The target is an ABM domain-containing protein from Actinomycetes.

Target sequence: MQPVTWINIFAVPADRAEEFSAIWHDLFAPHFSAKPGFVSYRMHRATSPDTRFRFVNVTLWESAEHIAAAHDERFRELVSRPELDGITAHPGIYEIISEG

Starting binder sequence: HKLSKEEILEEFKKELEEAKEERRKEYEEEGLEFDEEEMDEIIETIYEMFEVFMPKVEDAEEHMKLYVEFLKILFNARLRKARKKKEEEQ

Predicted structure:
């Protein structure tokens, strides 16, 4: 089975970077890590202070169905937290076409 | 002209139902059993994901296209299972 990649690019203001990073790590990472079909995640922070796209999260899953199942009621509660107001997310579904 | 949130959600729901009907025709043409409840559950999941993300996105039309493609990926997975099941029965 070929893994499916869910990539999310987050626009986060610089003065909210530590708050966002902590929320994702403390709340979202355990949520996804406990879901069937979850393989791994890598959260990336931009090295430039001038970018609006400050974080990129790459998650690997066994299937698209597992991705959909992980976006359940608990996920919707987490996304609705007021600490995330004003942050935008730019998700996409990808397949691995090469790796080294 | 910008669409309101309600107009976007209504248009999205319409696209999801259209995709389901296109898939139903494909099942009928191939002699496959179409489980409408299963497809409706997938649609509901995709709709709820789309709705939750709407306040977090800048380009609602682009994200509508993403979630229609997401729906198609899920439908394709179900279609492959249905095709495999029929092949095993024959």
């Amino acid at each position: 089975m070929q893994p499916v990649t869910w990539i999310n690019i987050f626009a986060v203001p610089a003065d909210r970077a530590e708050e966002f990073s902590a929320i994702w790590h403390d709340l979202f990472a355990p949520h996804f890590s406990a879901k069937p079909g979850f393989v791994s995640y890598r959260m990336h922070r931009a090295t430039s202070p001038d970018t609006r796209f400050r974080f990129v999260n790459v998650t690997l899953w066994e299937s698209a169905e597992h991705i959909a199942a992980a976006h359940d009621e608990r996920f919707r509660e987490l996304v609705s937290r007021p600490e995330l107001d004003g942050i935008t997310a730019h998700p996409g579904i990808y397949e691995i076409i090469s790796e080294g | 002209h910008k669409l309101s949130k309600e107009e976007i959600l209504e248009e999205f729901k319409k696209e999801l139902e259209e995709a389901k009907e296109e898939r139903r025709k494909e099942y009928e043409e191939e002699g496959l059993e179409f489980d409408e409840e299963e497809m409706d559950e997938i649609i509901e999941t995709i709709y709820e994901m789309f709705e939750v993300f709407m306040p977090k996105v800048e380009d609602a039309e682009e994200h509508m296209k993403l979630y229609v493609e997401f729906l198609k990926i899920l439908f394709n997975a179900r279609l492959r299972k249905a095709r495999k099941k029929k092949e095993e029965e024959q």

All structures and outcomes below come from computational prediction, not measurement, and real binding may differ.

## Round 1: position 70

F70L is predicted to impair binding. In the starting design, Phe70 on the binder's third helix sits against target Trp6, Ala64, Ile67, Ala68 and Ile93, a hydrophobic patch spanning helix and strands. The leucine variant cannot be placed reliably on the target. Leucine is also nonpolar, but it probably covers less of the patch than the flat ring does. The starting design remains the current lead.

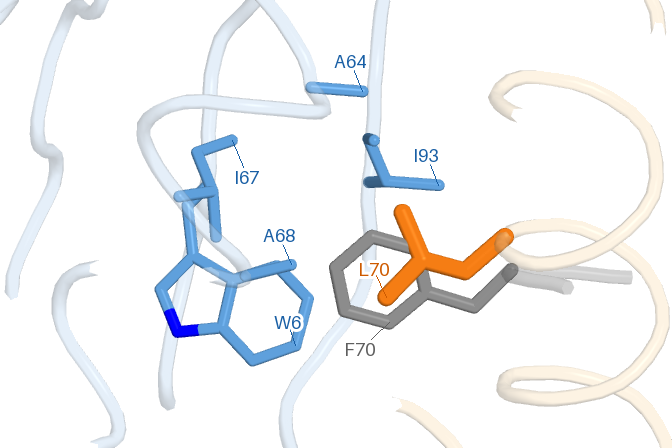
F70L beside target Trp6, Ala64, Ile67, Ala68 and Ile93, with the old side chain in gray, the new one in orange and target residues in blue. In every panel, a dashed line is a polar contact in that particular model; the description keeps to bonds found in a majority of the models.

## Round 2: positions 53, 66 and 74

With F53R/L66K/L74I, predicted binding is sharply reduced. In the current lead, Phe53 on the second helix meets target His71 and Phe75. On the third helix, Leu66 covers target Pro91 and Gly92, and Leu74 touches target Ala64 and Glu65. The variant has no dependable binding arrangement. Burying arginine and lysine where nonpolar side chains sat is plausibly costly, though the three replacements cannot be judged separately.

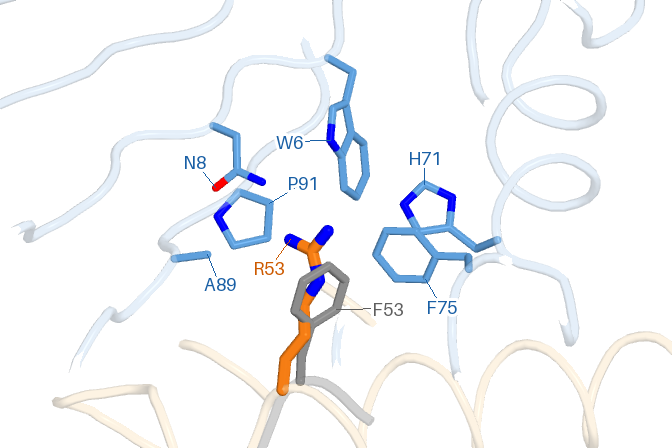
F53R with target Trp6, Asn8, His71, Phe75, Ala89 and Pro91.

## Round 3: positions 49, 56 and 70

M49L/K56L/F70I ranks far lower than the current lead. Binder Met49 normally rests against target Ala68 and His71. Binder Lys56 hydrogen-bonds to the backbone of target Leu84 and makes a main-chain hydrogen bond with target Ala89. Leucine has no side-chain donor to offer there, and isoleucine removes the ring at 70. Either loss could matter, but the variant's placement is too uncertain to tell.

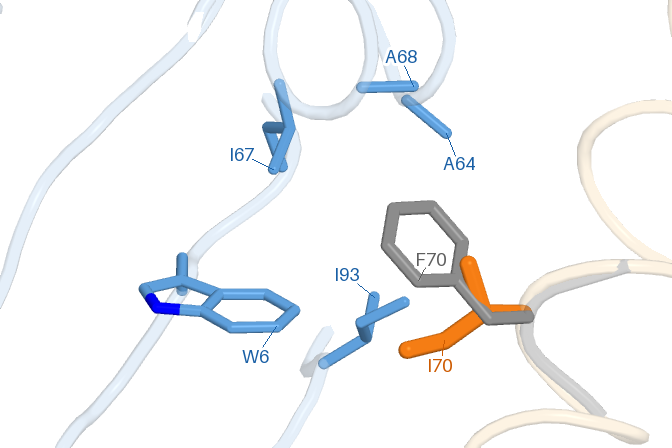
F70I, with the variant laid onto the earlier design's pose, near target Trp6, Ala64, Ile67, Ala68 and Ile93.

## Round 4: positions 66, 73 and 74

L66I/I73W/L74M is predicted to be deleterious. All three sites are on the binder's third helix, where Ile73 touches target Ile93 and the two leucines meet target Pro91 and Gly92 on one side and Ala64 and Glu65 on the other. The replacements stay hydrophobic, yet no reliable complex emerges. Shape may be the difficulty, whether from tryptophan's bulk or the altered branching at 66 and 74.

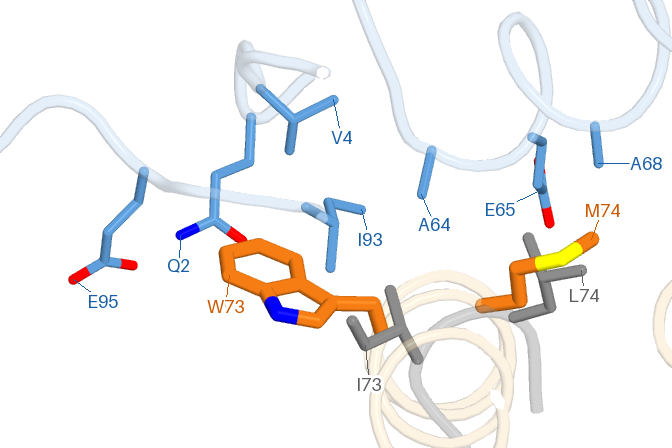
I73W/L74M with target Ala64, Glu65, Ala68 and Ile93 among the surrounding residues.

## Round 5: positions 56, 70 and 73

Predicted binding falls steeply with K56L/F70V/I73W, and the binder's position on the target becomes uncertain. The variant gives up the amine of Lys56, leaves a small valine to cover the patch around target Trp6, and enlarges the side chain facing target Ile93. Round 1 makes the change at 70 a reasonable suspect, but its share of the loss is unknown.

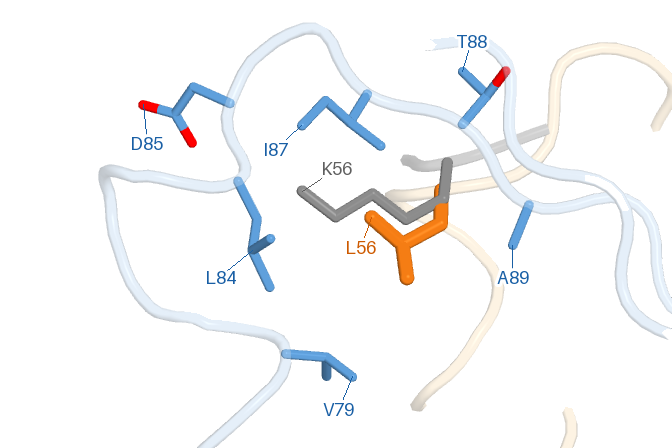
K56L near target Val79, Leu84, Asp85, Ile87, Thr88 and Ala89.

## Round 6: positions 56, 63 and 77

K56W/H63L/A77R is predicted to impair binding severely. In the current lead, His63 has no consistent contact with the target and Ala77 only grazes target Glu65, whereas Lys56 is hydrogen-bonded at target Leu84 and Ala89. A rigid indole may be a poor substitute for the slender lysine. With three changes and no trustworthy model of the complex, that remains an inference. The starting design is still the current lead.

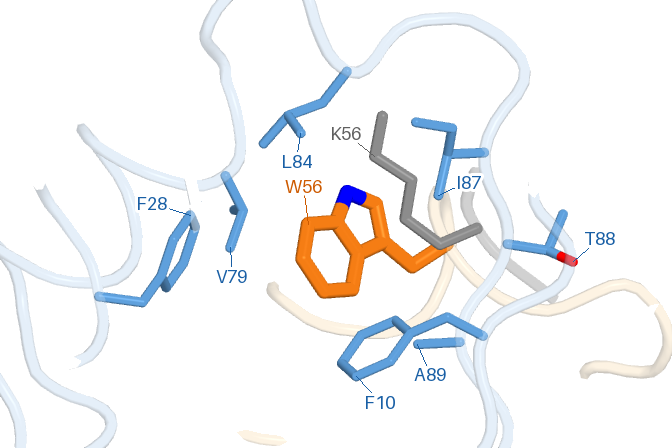
K56W with target Phe10, Phe28, Val79, Leu84, Ile87 and Ala89.

## Round 7: position 52

V52I is predicted to improve binding. Val52, on the binder's second helix, lies against Arg76 and Val79 of a target helix. Isoleucine keeps these contacts and also reaches target Phe75 in this model. The additional carbon probably fills the space a little better while preserving valine's branched, nonpolar character. The variant becomes the current lead.

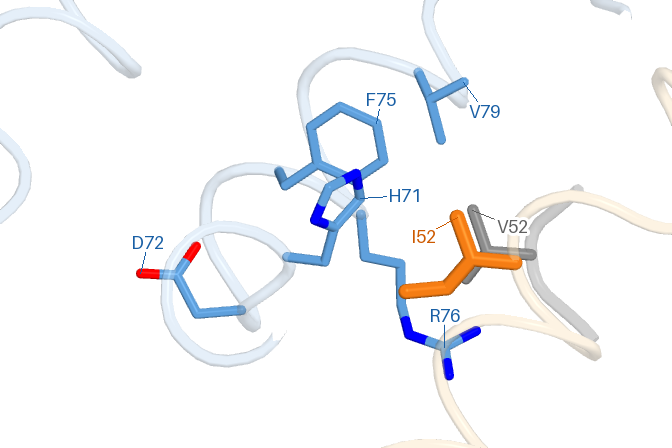
V52I alongside target His71, Asp72, Phe75, Arg76 and Val79.

## Round 8: position 53

With F53Y, predicted binding is improved. In the current lead, Phe53 contacts target His71, Phe75 and Pro91. Tyrosine retains these, extends to target Trp6 and Ala89, and hydrogen-bonds with target Asn8 and His71.

This pocket has polar groups within a largely hydrophobic lining. Tyrosine appears to suit both, since its ring preserves the packing while its hydroxyl finds partners that phenylalanine cannot use. F53Y is carried forward together with V52I.

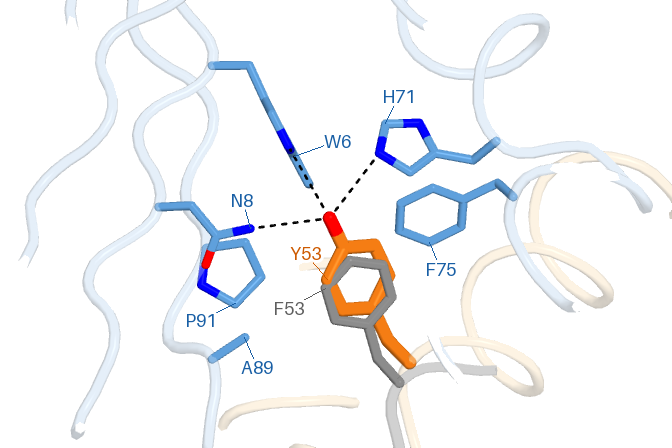
F53Y among target Trp6, Asn8, His71, Phe75, Ala89 and Pro91.

## Round 9: positions 8, 52 and 66

I8A/I52V/L66S ranks much lower than the current lead. Position 8, on the binder's first helix, makes no regular target contact as either residue. Ser66 only brushes target Pro91, where leucine covered both Pro91 and Gly92. Elsewhere, binder Tyr53 loses its hydrogen bond to target Asn8, and binder Lys56 loses contact with target Val79.

Val52 touches target Phe75, Arg76 and Val79 here, so reaching Phe75 is not unique to isoleucine. Lost hydrophobic cover at 66 is a plausible cause of the drop, but the reversion at 52 or an effect of Ala8 on the binder's fold could contribute.

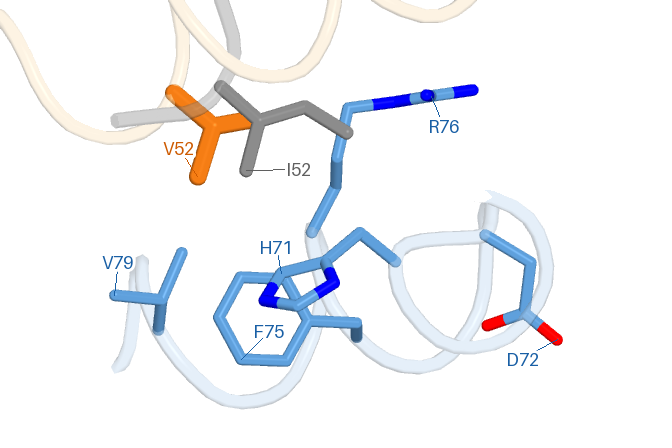
I52V next to target His71, Asp72, Phe75, Arg76 and Val79.

## Round 10: position 49

M49Y is predicted to be strongly deleterious. In the current lead, the flexible Met49 of the second helix fits against target Trp6, Ala68 and His71. With tyrosine, the binder no longer settles into a well-defined position. A broad, stiff ring is probably more than this space can hold, so methionine stays.

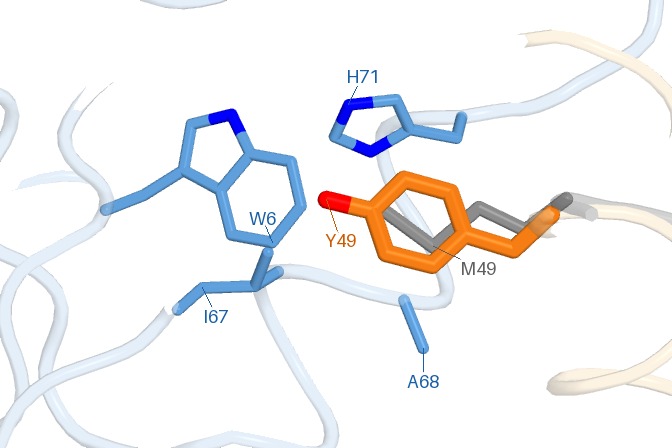
M49Y near target Trp6, Ile67, Ala68 and His71.

## Round 11: position 58

E58Y greatly reduces predicted binding. Glu58, in a binder loop, forms a salt bridge with target Arg52, hydrogen-bonds to target Thr88, and lies against Thr88 and His90. Tyrosine instead leans on the target's Arg52 and Phe53 without those polar bonds. The binder's own Tyr53 also loses its hydrogen bond to target Asn8. Nonpolar contact seems a poor exchange for a carboxylate next to this arginine, and the glutamate is kept.

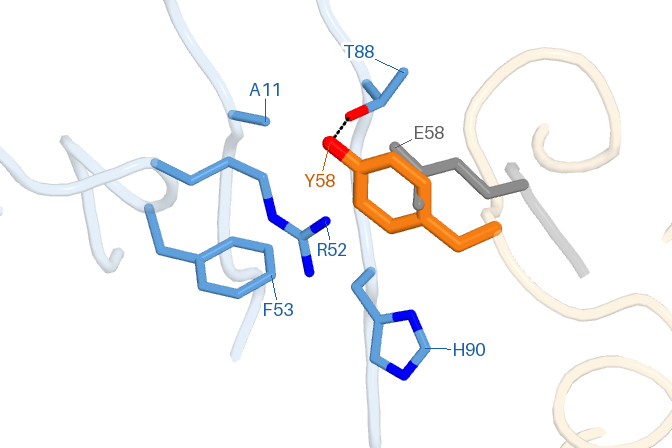
E58Y with target Ala11, Arg52, Phe53, Thr88 and His90.

## Round 12: position 70

F70W is predicted to impair binding heavily, and it leaves no credible placement for the binder. Tryptophan is aromatic like Phe70, but may be too large for the space bounded by target Trp6, Ala64, Ile67, Ala68 and Ile93. Since the smaller leucine also ranks lower on its own, the site appears to select for phenylalanine's size and shape.

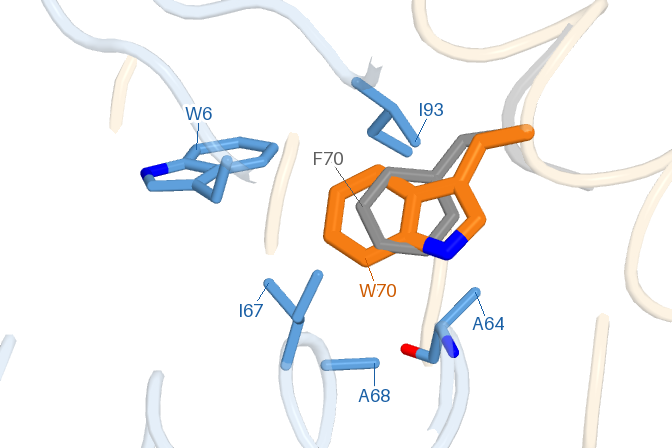
F70W against target Trp6, Ala64, Ile67, Ala68 and Ile93.

## Round 13: positions 45, 48 and 51

T45Q/E48L/E51D is predicted to be beneficial. All three sites lie on the binder's second helix. Thr45 simply touches target Ala68, while the longer Gln45 keeps that contact and hydrogen-bonds to the backbone of target Ala68 and His71.

Glu48 pairs with target Arg76 in the starting design but has no lasting contact in the current lead, and Leu48 now rests against target Asp72. At 51, aspartate preserves the salt bridge that glutamate makes with Arg76. The new hydrogen bonds and added packing may both help, though neither is tested alone. All three replacements enter the current lead.

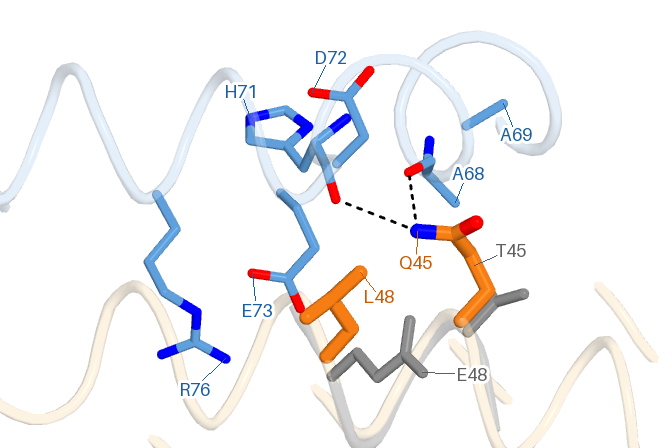
T45Q/E48L beside target Ala68, Ala69, His71, Asp72, Glu73 and Arg76.

## Round 14: position 74

L74A leaves predicted binding essentially unchanged. Leu74 contacts target Ala64 and Glu65, which alanine hardly reaches. Binder Ile42 gains contact with target Glu65 and binder Met49 with target Ile67, while binder Gln45 loses its hydrogen bond and packing with target Ala68. These shifts may offset one another, or the leucine may contribute little. The current lead retains Leu74.

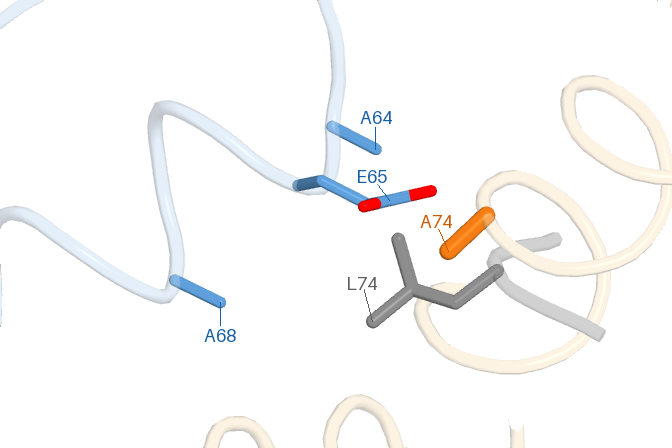
L74A near target Ala64, Glu65 and Ala68.

## Round 15: position 49

M49S is predicted to be about neutral. Serine keeps methionine's contact with target His71 but not those with Trp6 and Ala68. Binder Leu48 picks up target Glu73, and binder Gln45 loses its hydrogen bond to the target Ala68 backbone. Taken with round 10, this suggests that position 49 tolerates shrinking much better than added bulk. Met49 remains in the current lead.

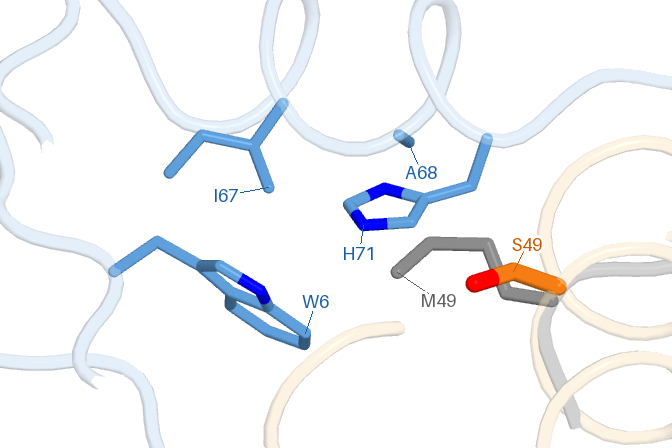
M49S with target Trp6, Ile67, Ala68 and His71.

## Round 16: position 73

With I73A, predicted binding is reduced. Binder Ile73 rests on Ile93 in a target strand, and alanine makes no sustained contact with the target. Although this is a small contact, it adjoins the patch covered by binder Phe70 and probably helps shield it from water. The isoleucine is retained.

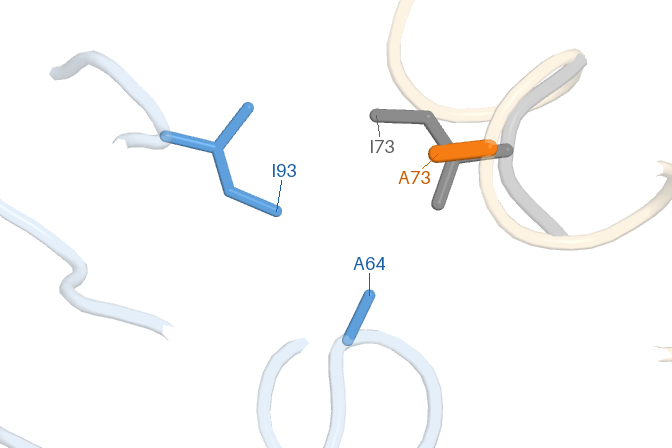
I73A beside target Ala64 and Ile93.

## The resulting design

The best design overall is the one from round 13, which carries T45Q/E48L/E51D/V52I/F53Y. It ranks far higher than the starting design, and its interface is predicted with confidence.

Final binder sequence: HKLSKEEILEEFKKELEEAKEERRKEYEEEGLEFDEEEMDEIIEQIYLMFDIYMPKVEDAEEHMKLYVEFLKILFNARLRKARKKKEEEQ

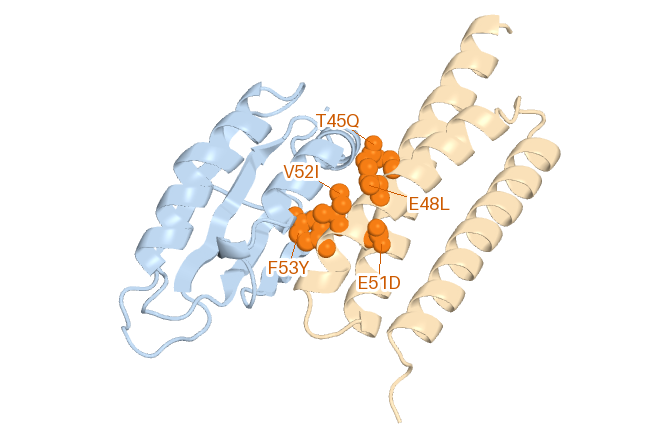
The whole final complex, with the target in pale blue, the binder in pale orange and side chains that differ from the start as orange spheres.

## What the target wants from a binder

The predictions favor an interface built around two aromatic binder residues. Position 70 prefers phenylalanine, against the target patch of Trp6, Ala64, Ile67, Ala68 and Ile93. Position 53 prefers tyrosine, which packs near target Phe75 and Pro91 and, in the final model, hydrogen-bonds to target Trp6, Asn8 and His71. Around them, medium-sized aliphatic side chains are favored: isoleucine at 52 for target Phe75, Arg76 and Val79, and isoleucine at 73 for target Ile93. Leucine at 66, over target Pro91 and Gly92, also looks worth keeping, although it is only changed in combinations.

Among the binder's polar residues, the clearest predicted preference is for Glu58 opposite target Arg52 and Thr88. The best design also pairs Asp51 with target Arg76 and Arg78 with target Glu65, uses Gln45 and Lys56 to bond to the target backbone, and sets Leu48 against target Asp72. None of these is tested individually.

Binder positions 49 and 74 accept serine and alanine, respectively, with little predicted change. The predictions argue against tyrosine at 49 or 58, leucine or tryptophan at 70, and alanine at 73. Combined replacements also suggest caution about putting charge at 53, polar side chains at 66, hydrophobic ones at 56 or tryptophan at 73.